The starting design is an 89-residue minibinder that lays two helices against a lamprey protein, cellular retinoic acid-binding protein 1-like.

Target sequence: MTNFTGTWKLKTSENFEEYLHTLGVSHVTKKISTCSRPTVHISQDGDNFHIRVSSFRTAESNFTVGQEFEEDGPWQGLRLRSLVKWAGPGKLSCIQRPVSGEGQPIFWTREIVNGDLVLNLTFKNVSCSRVFAKTQETTL

Starting binder sequence: NNPARAARLASLKANSAELTIIIAELGGKLKRLKTDPEIDPEQLREDLEIVIDIAEDQLKDVKEFGDKKLIKLVKGQIKAFKEILGKVN

Here is the predicted structure of the unmutated complex.
Amino acid sequence: MTNFTGTWKLKTSENFEEYLHTLGVSHVTKKISTCSRPTVHISQDGDNFHIRVSSFRTAESNFTVGQEFEEDGPWQGLRLRSLVKWAGPGKLSCIQRPVSGEGQPIFWTREIVNGDLVLNLTFKNVSCSRVFAKTQETTL
Amino acid sequence: NNPARAARLASLKANSAELTIIIAELGGKLKRLKTDPEIDPEQLREDLEIVIDIAEDQLKDVKEFGDKKLIKLVKGQIKAFKEILGKVN
């Protein structure tokens, strides 16, 4: 089974600005997100994950695959109810629904492809792809 | 115009709320700079330069809008970022 554990640095990003525009995030959020080069720390033990995304801000989530959890969304005041599932060997899929019940769901996938962590985000049929390379600092 | 102006004000306030969160995040990195090996001082300096530019753009927008309270807030945010940057060096 593929293990996502490691420290991952942003390598490439495609269509992220259009995705953020579709989300309707604030001007500051869009500018910060476009300029940032996040580091993603993942700790996985079986179906249990801790993901920490560090840039100008730090976002953390802890989840067990198959168990719903709540987390903060991509803009102020949005709470999401998220469910992560295995979508195949080495691939996670997630659906995130506003806790309020108002609004469209957000989808993401995370997959290990040729040693890289590939994140795809989708909202209202607009998708982006962000590729992260594993850093050697994880072992040291 | 009440609804359009209120929506613009809410947007500008949300921008500043995010800047306040980022001040806390980067200030925390400064405090941990000597004890956390994952914190790169050069990266922290570059991040601060980026957010100062973003905060200057926000100041421009709030000045055009004309809200004195927000103008004062954003000026304080820029000062806070610059103080953190000075301590990284």

The binder's first helix runs past the target's Ser26, Val28, Thr29 and Ile32 toward a loop carrying Phe56 and Arg57. Its second helix meets the target's Val28, Lys31, Ile32, Cys35 and Phe56, while the connecting loop reaches the target's Arg52. All structures and effects here come from comparing computer predictions, not from measurements. Each trial mutates the incumbent, the best design so far, and is judged against it.

## Trial 1: Positions 11 and 18

What happens with glutamate in place of Ser11 and tyrosine in place of Glu18, both in the binder's first helix? The pair is predicted to be advantageous and is carried forward. Glu18 hydrogen-bonds to the target's Ser26 and Thr29 and touches Val28. Tyrosine gives up those bonds but lies against Val28, Thr29, Ile32 and Arg57, and the binder's Asn15 gains a bond to the target's Val28 backbone. Neither residue at position 11 keeps a contact, so the ring is the likelier cause, though this trial cannot separate the mutations.

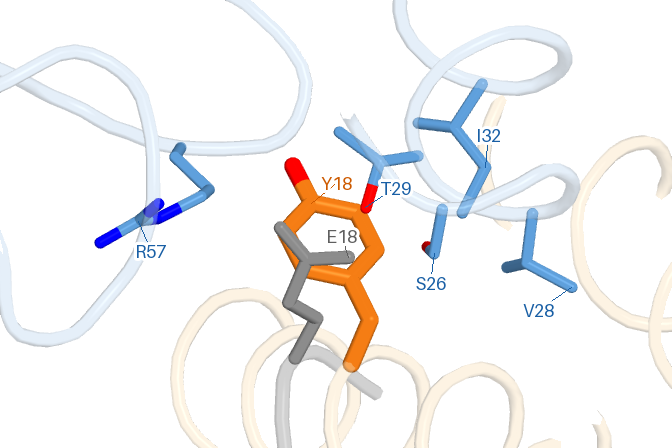
Tyrosine in place of Glu18, with the old side chain gray, the new one orange, and the target's Ser26, Val28, Thr29, Ile32 and Arg57 blue. Each close-up shows one of several predicted models, with close polar atoms joined by dashes; a bond that most other predictions lack is treated as absent in the text.

## Trial 2: Positions 26 and 51

How does the binder fare with isoleucine in place of both Leu26, in the first helix, and Val51, in the second? The prediction is that this is damaging. Leu26 rests against the target's Phe56, which isoleucine only grazes. Position 51 keeps the same target partners, Ile32 and Phe56, while the binder's Tyr18 loses the target's Val28. Looser packing may be responsible, but neither mutation can be singled out.

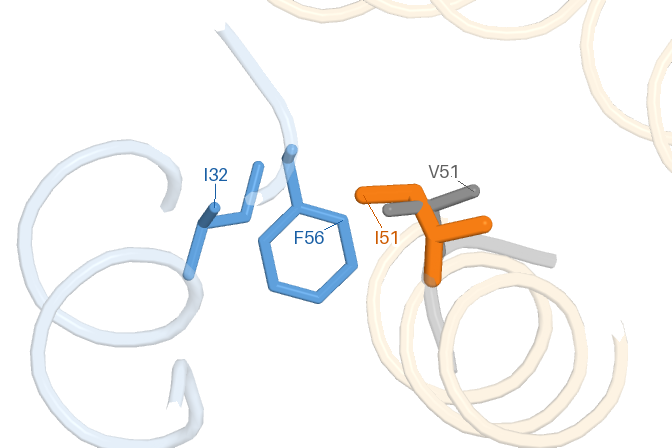
Isoleucine in place of Val51, with the target's Ile32 and Phe56.

## Trial 3: Position 14

What does phenylalanine in place of the binder's Ala14 do? It is predicted to be damaging. This first-helix alanine just brushes the target's Ser26, whereas the ring lies against Ser26 and Gln76. However, the binder's Asn15 trades its bond to the target's Val28 backbone for one to Ser26, and Tyr18 also loses Val28. The added bulk seems to unsettle more useful contacts nearby.

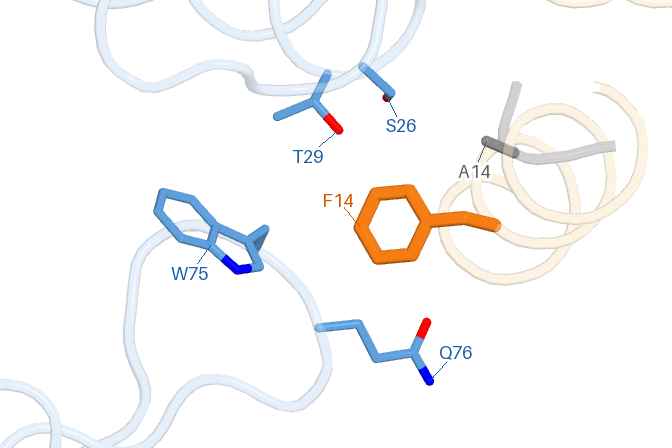
Phenylalanine in place of Ala14, with the target's Ser26, Thr29, Trp75 and Gln76.

## Trial 4: Position 43

What about histidine in place of Gln43, in the binder's second helix? This mutation is predicted to be damaging. Glutamine has no lasting contact with the target, and histidine only skims the target's Lys9 and Arg37. Such faint contacts do not explain the loss.

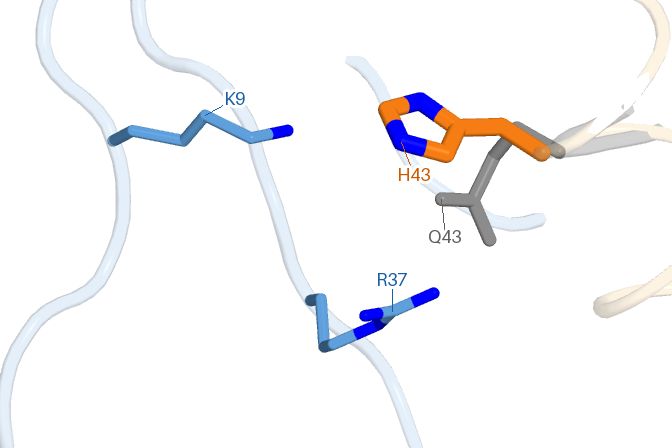
Histidine in place of Gln43, with the target's Lys9 and Arg37.

## Trial 5: Position 47

What follows from glutamine in place of Asp47, also in the second helix? The change is predicted to be advantageous and joins the incumbent. Both side chains lie against the target's Phe56, but glutamine adds a hydrogen bond to the backbone of Ser55. Its longer reach and donor amide probably help, as may removing a negative charge from beside an aromatic ring.

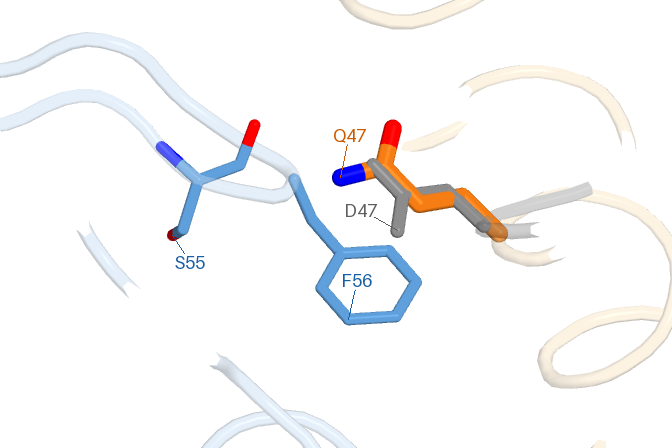
Glutamine in place of Asp47, with the target's Ser55 and Phe56.

## Trial 6: Position 15

How does valine in place of the binder's Asn15 turn out? It is predicted to be severely damaging. In the incumbent, this first-helix asparagine hydrogen-bonds to the target's backbone at His27 and Val28. Valine still touches Val28, but its hydrocarbon side chain cannot make those bonds. The binder's Tyr18, Leu19 and Val51 lose contacts too, and new links to the target's Arg37 evidently do not compensate.

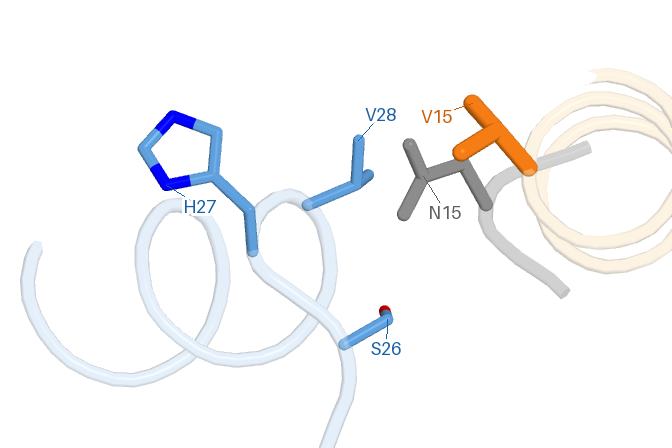
Valine in place of Asn15, with the target's Ser26, His27 and Val28.

## Trial 7: Positions 25 and 38

What comes of arginine in place of Glu25, in the first helix, with valine in place of Glu38, in the binder's loop? Together they are predicted to be highly damaging. Glu25 forms a salt bridge with the target's Arg57, and arginine stays alongside it but presents a like charge. The binder's Ile21 and Ile22 also lose hold of Arg57. Meanwhile, valine drops Glu38's links to the target's His41 and Arg52. Either lost charge pair could matter.

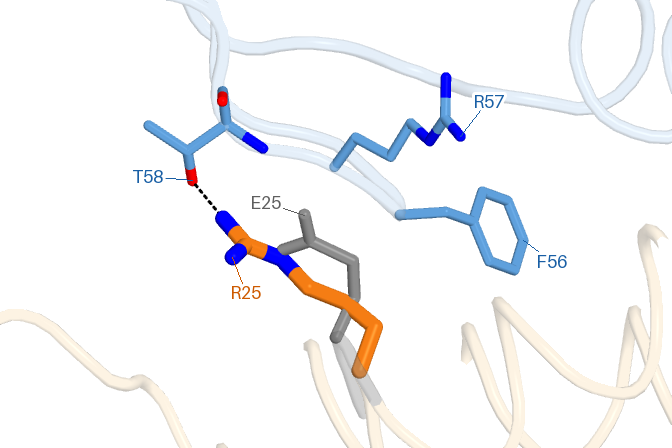
Arginine in place of Glu25, with the target's Phe56, Arg57 and Thr58.

## Trial 8: Position 38

And serine in place of the binder's Glu38, alone? The mutation is predicted to be tolerated, leaving the incumbent as it is. Serine loses both the hydrogen bond to the target's His41 and the salt bridge with Arg52, at no evident cost. That points toward the charge reversal at position 25 as the preceding trial's problem, although valine may behave differently from serine.

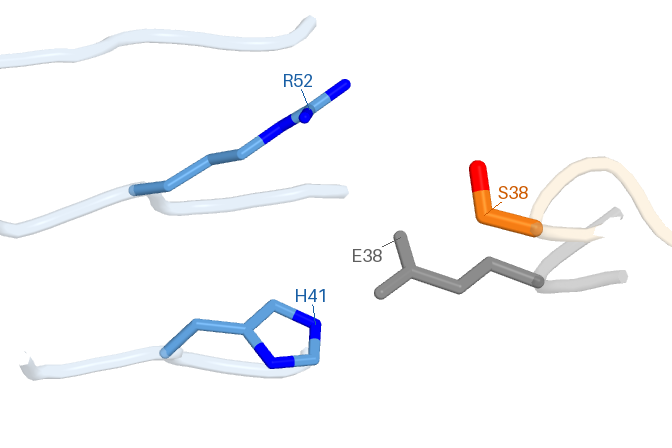
Serine in place of Glu38, with the target's His41 and Arg52.

## Trial 9: Positions 19 and 47

What is the effect of histidine in place of Leu19 and valine in place of Gln47, one on each binder helix? Heavy damage is predicted. Histidine hardly reaches the target's Val28, which leucine covers. Valine exchanges glutamine's contacts with the target's Ser55 and Phe56 for Ile32 and Cys35. The whole binder settles differently, and although its Tyr18 gains hydrogen bonds, its Asn15 loses the target's His27 and Val28. The blame cannot be divided between the mutations.

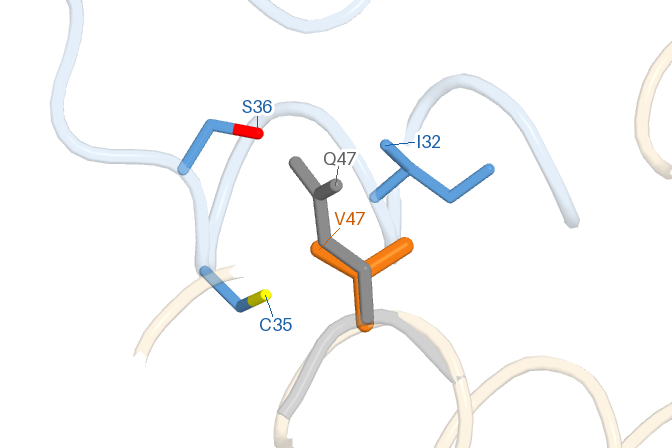
Valine in place of Gln47, with the old binder laid onto the new pose, beside the target's Ile32, Cys35 and Ser36.

## Trial 10: Position 15

Where does serine in place of the binder's Asn15 lead? It is predicted to be advantageous, and the incumbent takes it on. Serine keeps the hydrogen bonds to the target's His27 and Val28 backbone, along with the Val28 packing. The binder's Glu11 now touches the target's His27 and bonds to its backbone, while the binder's Gln58 reaches Val28. A smaller side chain that makes the same bonds plausibly lets the surfaces fit more closely.

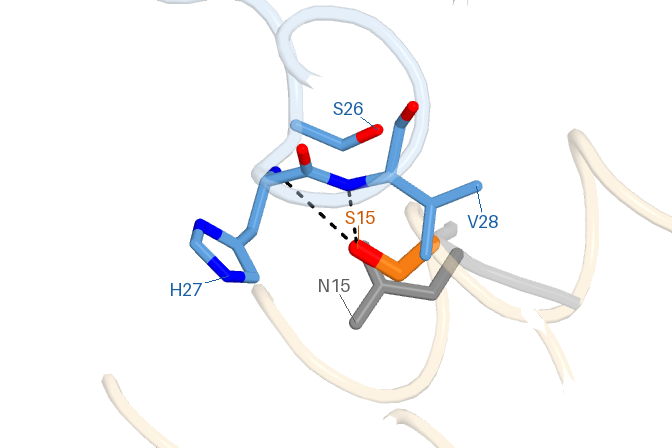
Serine in place of Asn15, with the target's Ser26, His27 and Val28.

## Trial 11: Position 50

Does valine in place of Ile50, in the binder's second helix, make a difference? It is predicted to be tolerated, and isoleucine stays. The shorter side chain gives up the target's Cys35 but remains against Phe56, suggesting that the Cys35 contact adds little.

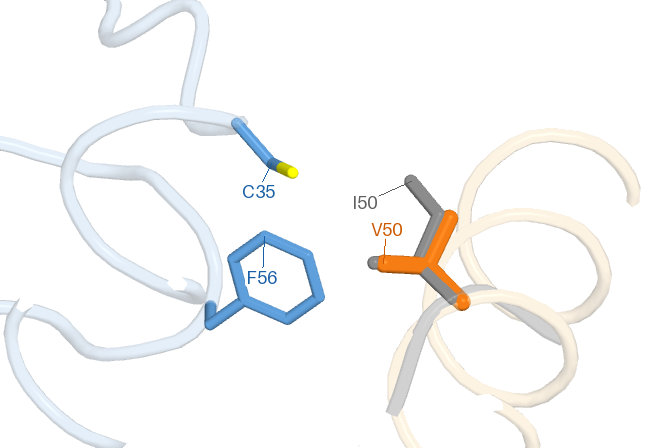
Valine in place of Ile50, with the target's Cys35 and Phe56.

## Trial 12: Position 18

What if the binder goes back to glutamate in place of Tyr18? The reversal is predicted to be very damaging. Glutamate restores the hydrogen bonds to the target's Ser26 and Thr29 but abandons Ile32 and Arg57. The binder's Glu11 and Ser15 also lose their bonds to the target's His27. This isolates tyrosine's value: its broad packing appears to be worth more than glutamate's polar contacts.

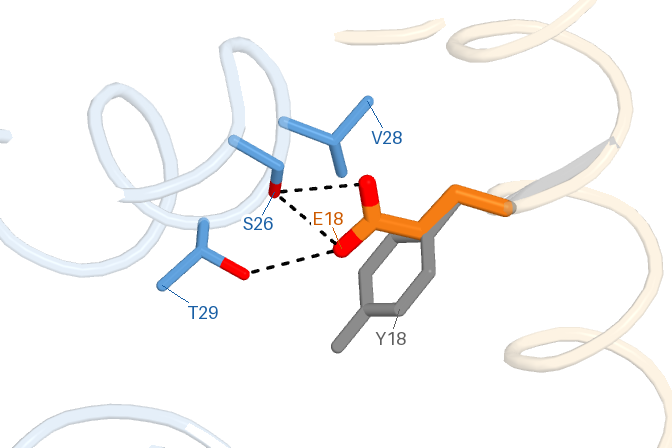
Glutamate in place of Tyr18, with the old binder laid onto the new pose, beside the target's Ser26, Val28 and Thr29.

## Trial 13: Positions 15 and 29

How does the first helix respond to threonine in place of both Ser15 and Lys29? The combination is predicted to be strongly damaging. Despite its hydroxyl, threonine at 15 loses the bonds to the target's His27 and Val28 backbone, perhaps because its extra methyl crowds the site. The binder's Glu11 lets go of His27 as well. Shortening Lys29 removes a bond to the target's Ser55 backbone, so both mutations may contribute.

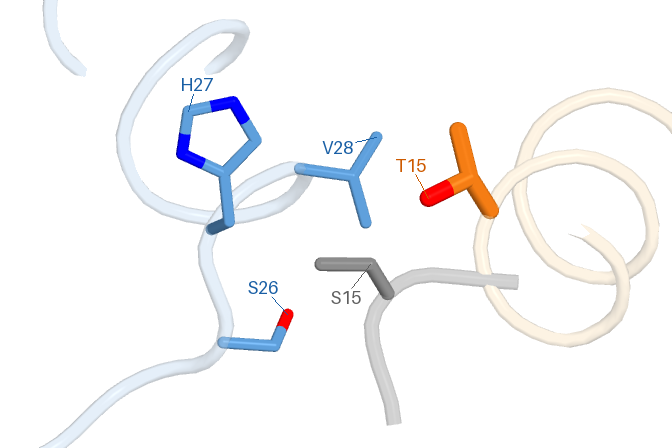
Threonine in place of Ser15, with the target's Ser26, His27 and Val28.

## Trial 14: Position 54

What does tryptophan in place of the binder's Ile54 bring? The model predicts it to be deeply damaging. From the second helix, isoleucine nestles among the target's Val28, Lys31 and Ile32. Tryptophan loses Val28, the binder's Asp57 loses its salt bridge with Lys31, and Tyr18 parts from the target's Arg57. The large, rigid ring seems too bulky for this spot.

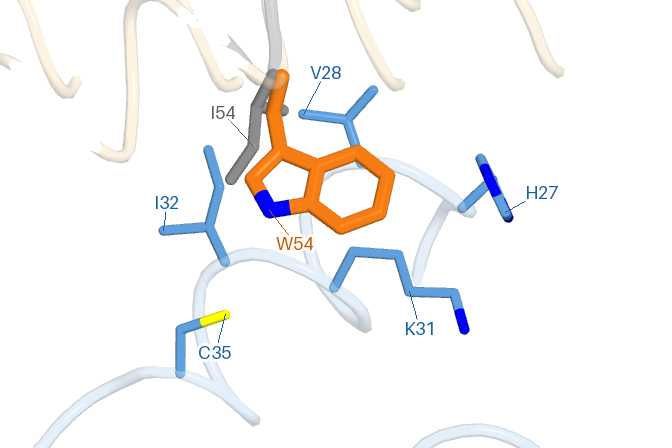
Tryptophan in place of Ile54, with the target's His27, Val28, Lys31, Ile32 and Cys35.

## Trial 15: Positions 15 and 47

What results from glutamine in place of the binder's Ser15 and phenylalanine in place of its Gln47? These are predicted to be badly damaging as a pair. Glutamine at 15 touches the target's Val28 but misses the backbone bonds to His27 and Val28. Phenylalanine lies against the target's Ile32 and Phe56 but cannot bond to Ser55. Each helix thus loses a backbone attachment, and their shares of the harm are unknown.

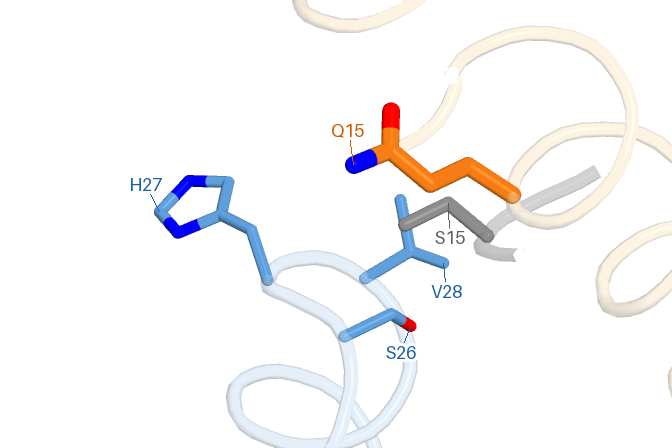
Glutamine in place of Ser15, with the target's Ser26, His27 and Val28.

## Trial 16: Position 22

Does the first helix notice valine in place of Ile22? The swap is predicted to be tolerated and is not kept. Isoleucine leans on the target's Arg57, whereas valine only brushes Ile32. The binder's Tyr18, Ile21 and Glu25 also meet Arg57, which may make this contact dispensable.

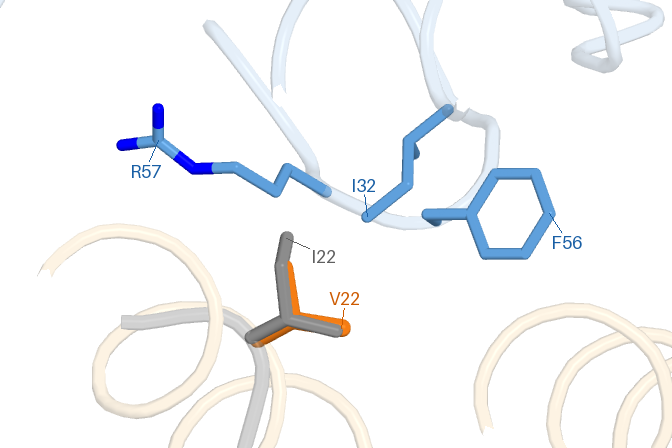
Valine in place of Ile22, with the target's Ile32, Phe56 and Arg57.

## Trial 17: Position 38

How about histidine in place of Glu38, in the binder's loop? It is predicted to be tolerated, with no gain over the incumbent. The salt bridge with the target's Arg52 gives way to contact with Leu140, at the end of the target chain. As with serine, the bridge appears optional.

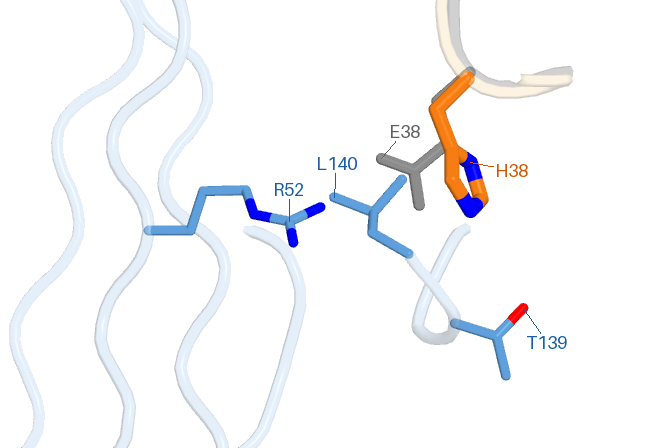
Histidine in place of Glu38, with the target's Arg52, Thr139 and Leu140.

## Trial 18: Position 15

What happens with tyrosine in place of the binder's Ser15? It is predicted to be sharply damaging. The ring rests on the target's His27 and Val28 and hydrogen-bonds to Lys31, but serine's backbone bonds disappear. The binder's Glu11 also loses the target's His27, and Tyr18 loses Thr29. Every replacement here that forfeits the backbone bonds belongs to a much poorer design, suggesting that those bonds anchor the helix.

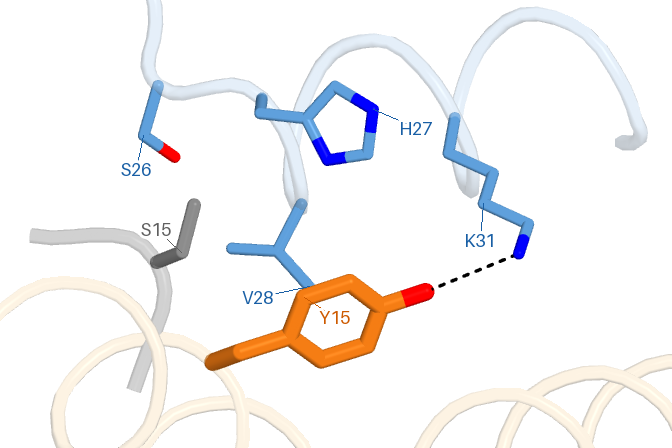
Tyrosine in place of Ser15, with the target's Ser26, His27, Val28 and Lys31.

## Trial 19: Position 61

What changes with asparagine in place of Asp61, in the binder's second helix? This is predicted to be tolerated, and the incumbent stands. Both side chains only graze the target's His27, so the charge here seems to matter little.

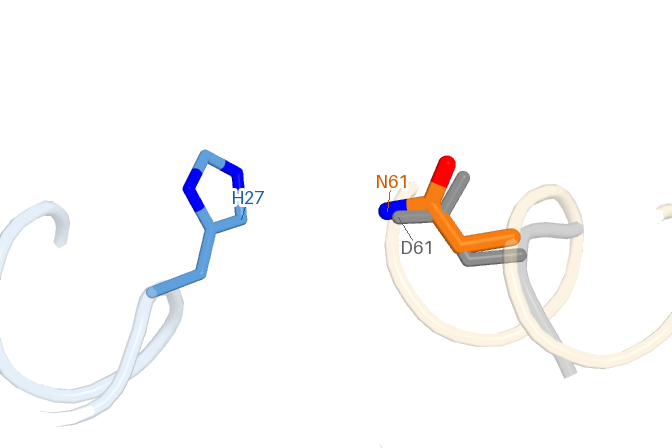
Asparagine in place of Asp61, with the target's His27.

## The resulting design

The best design overall comes from trial 10 and carries Glu11, Ser15, Tyr18 and Gln47. It is predicted to be far better than the start, and its interface is modelled with confidence.

Final binder sequence: NNPARAARLAELKASSAYLTIIIAELGGKLKRLKTDPEIDPEQLREQLEIVIDIAEDQLKDVKEFGDKKLIKLVKGQIKAFKEILGKVN

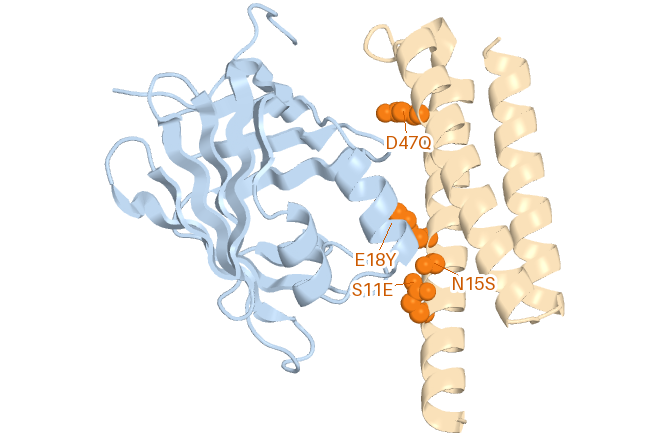
The whole final complex, with the target pale blue, the binder pale orange and the side chains that differ from the start as orange spheres.

The predictions favor a binder that pairs hydrogen bonds to the target's backbone with close packing around its Val28, Ile32, Phe56 and Arg57. Binder position 15 does best with a small polar side chain, serine ahead of asparagine, bonded to the target's His27 and Val28. Position 18 favors tyrosine's broad ring, position 47 a glutamine that reaches the target's Ser55, and position 54 a compact hydrophobic residue such as isoleucine. The binder's Glu11, Leu19, Glu25, Leu26 and Lys29 look worth keeping, though none is tested alone. Positions 22, 38, 50 and 61 accept some variation.

The predictions argue against large rings at binder positions 14, 15 and 54, histidine at 43, and probably a positive charge facing the target's Arg57. Above all, they disfavor new contacts that come at the expense of the backbone bonds made from position 15.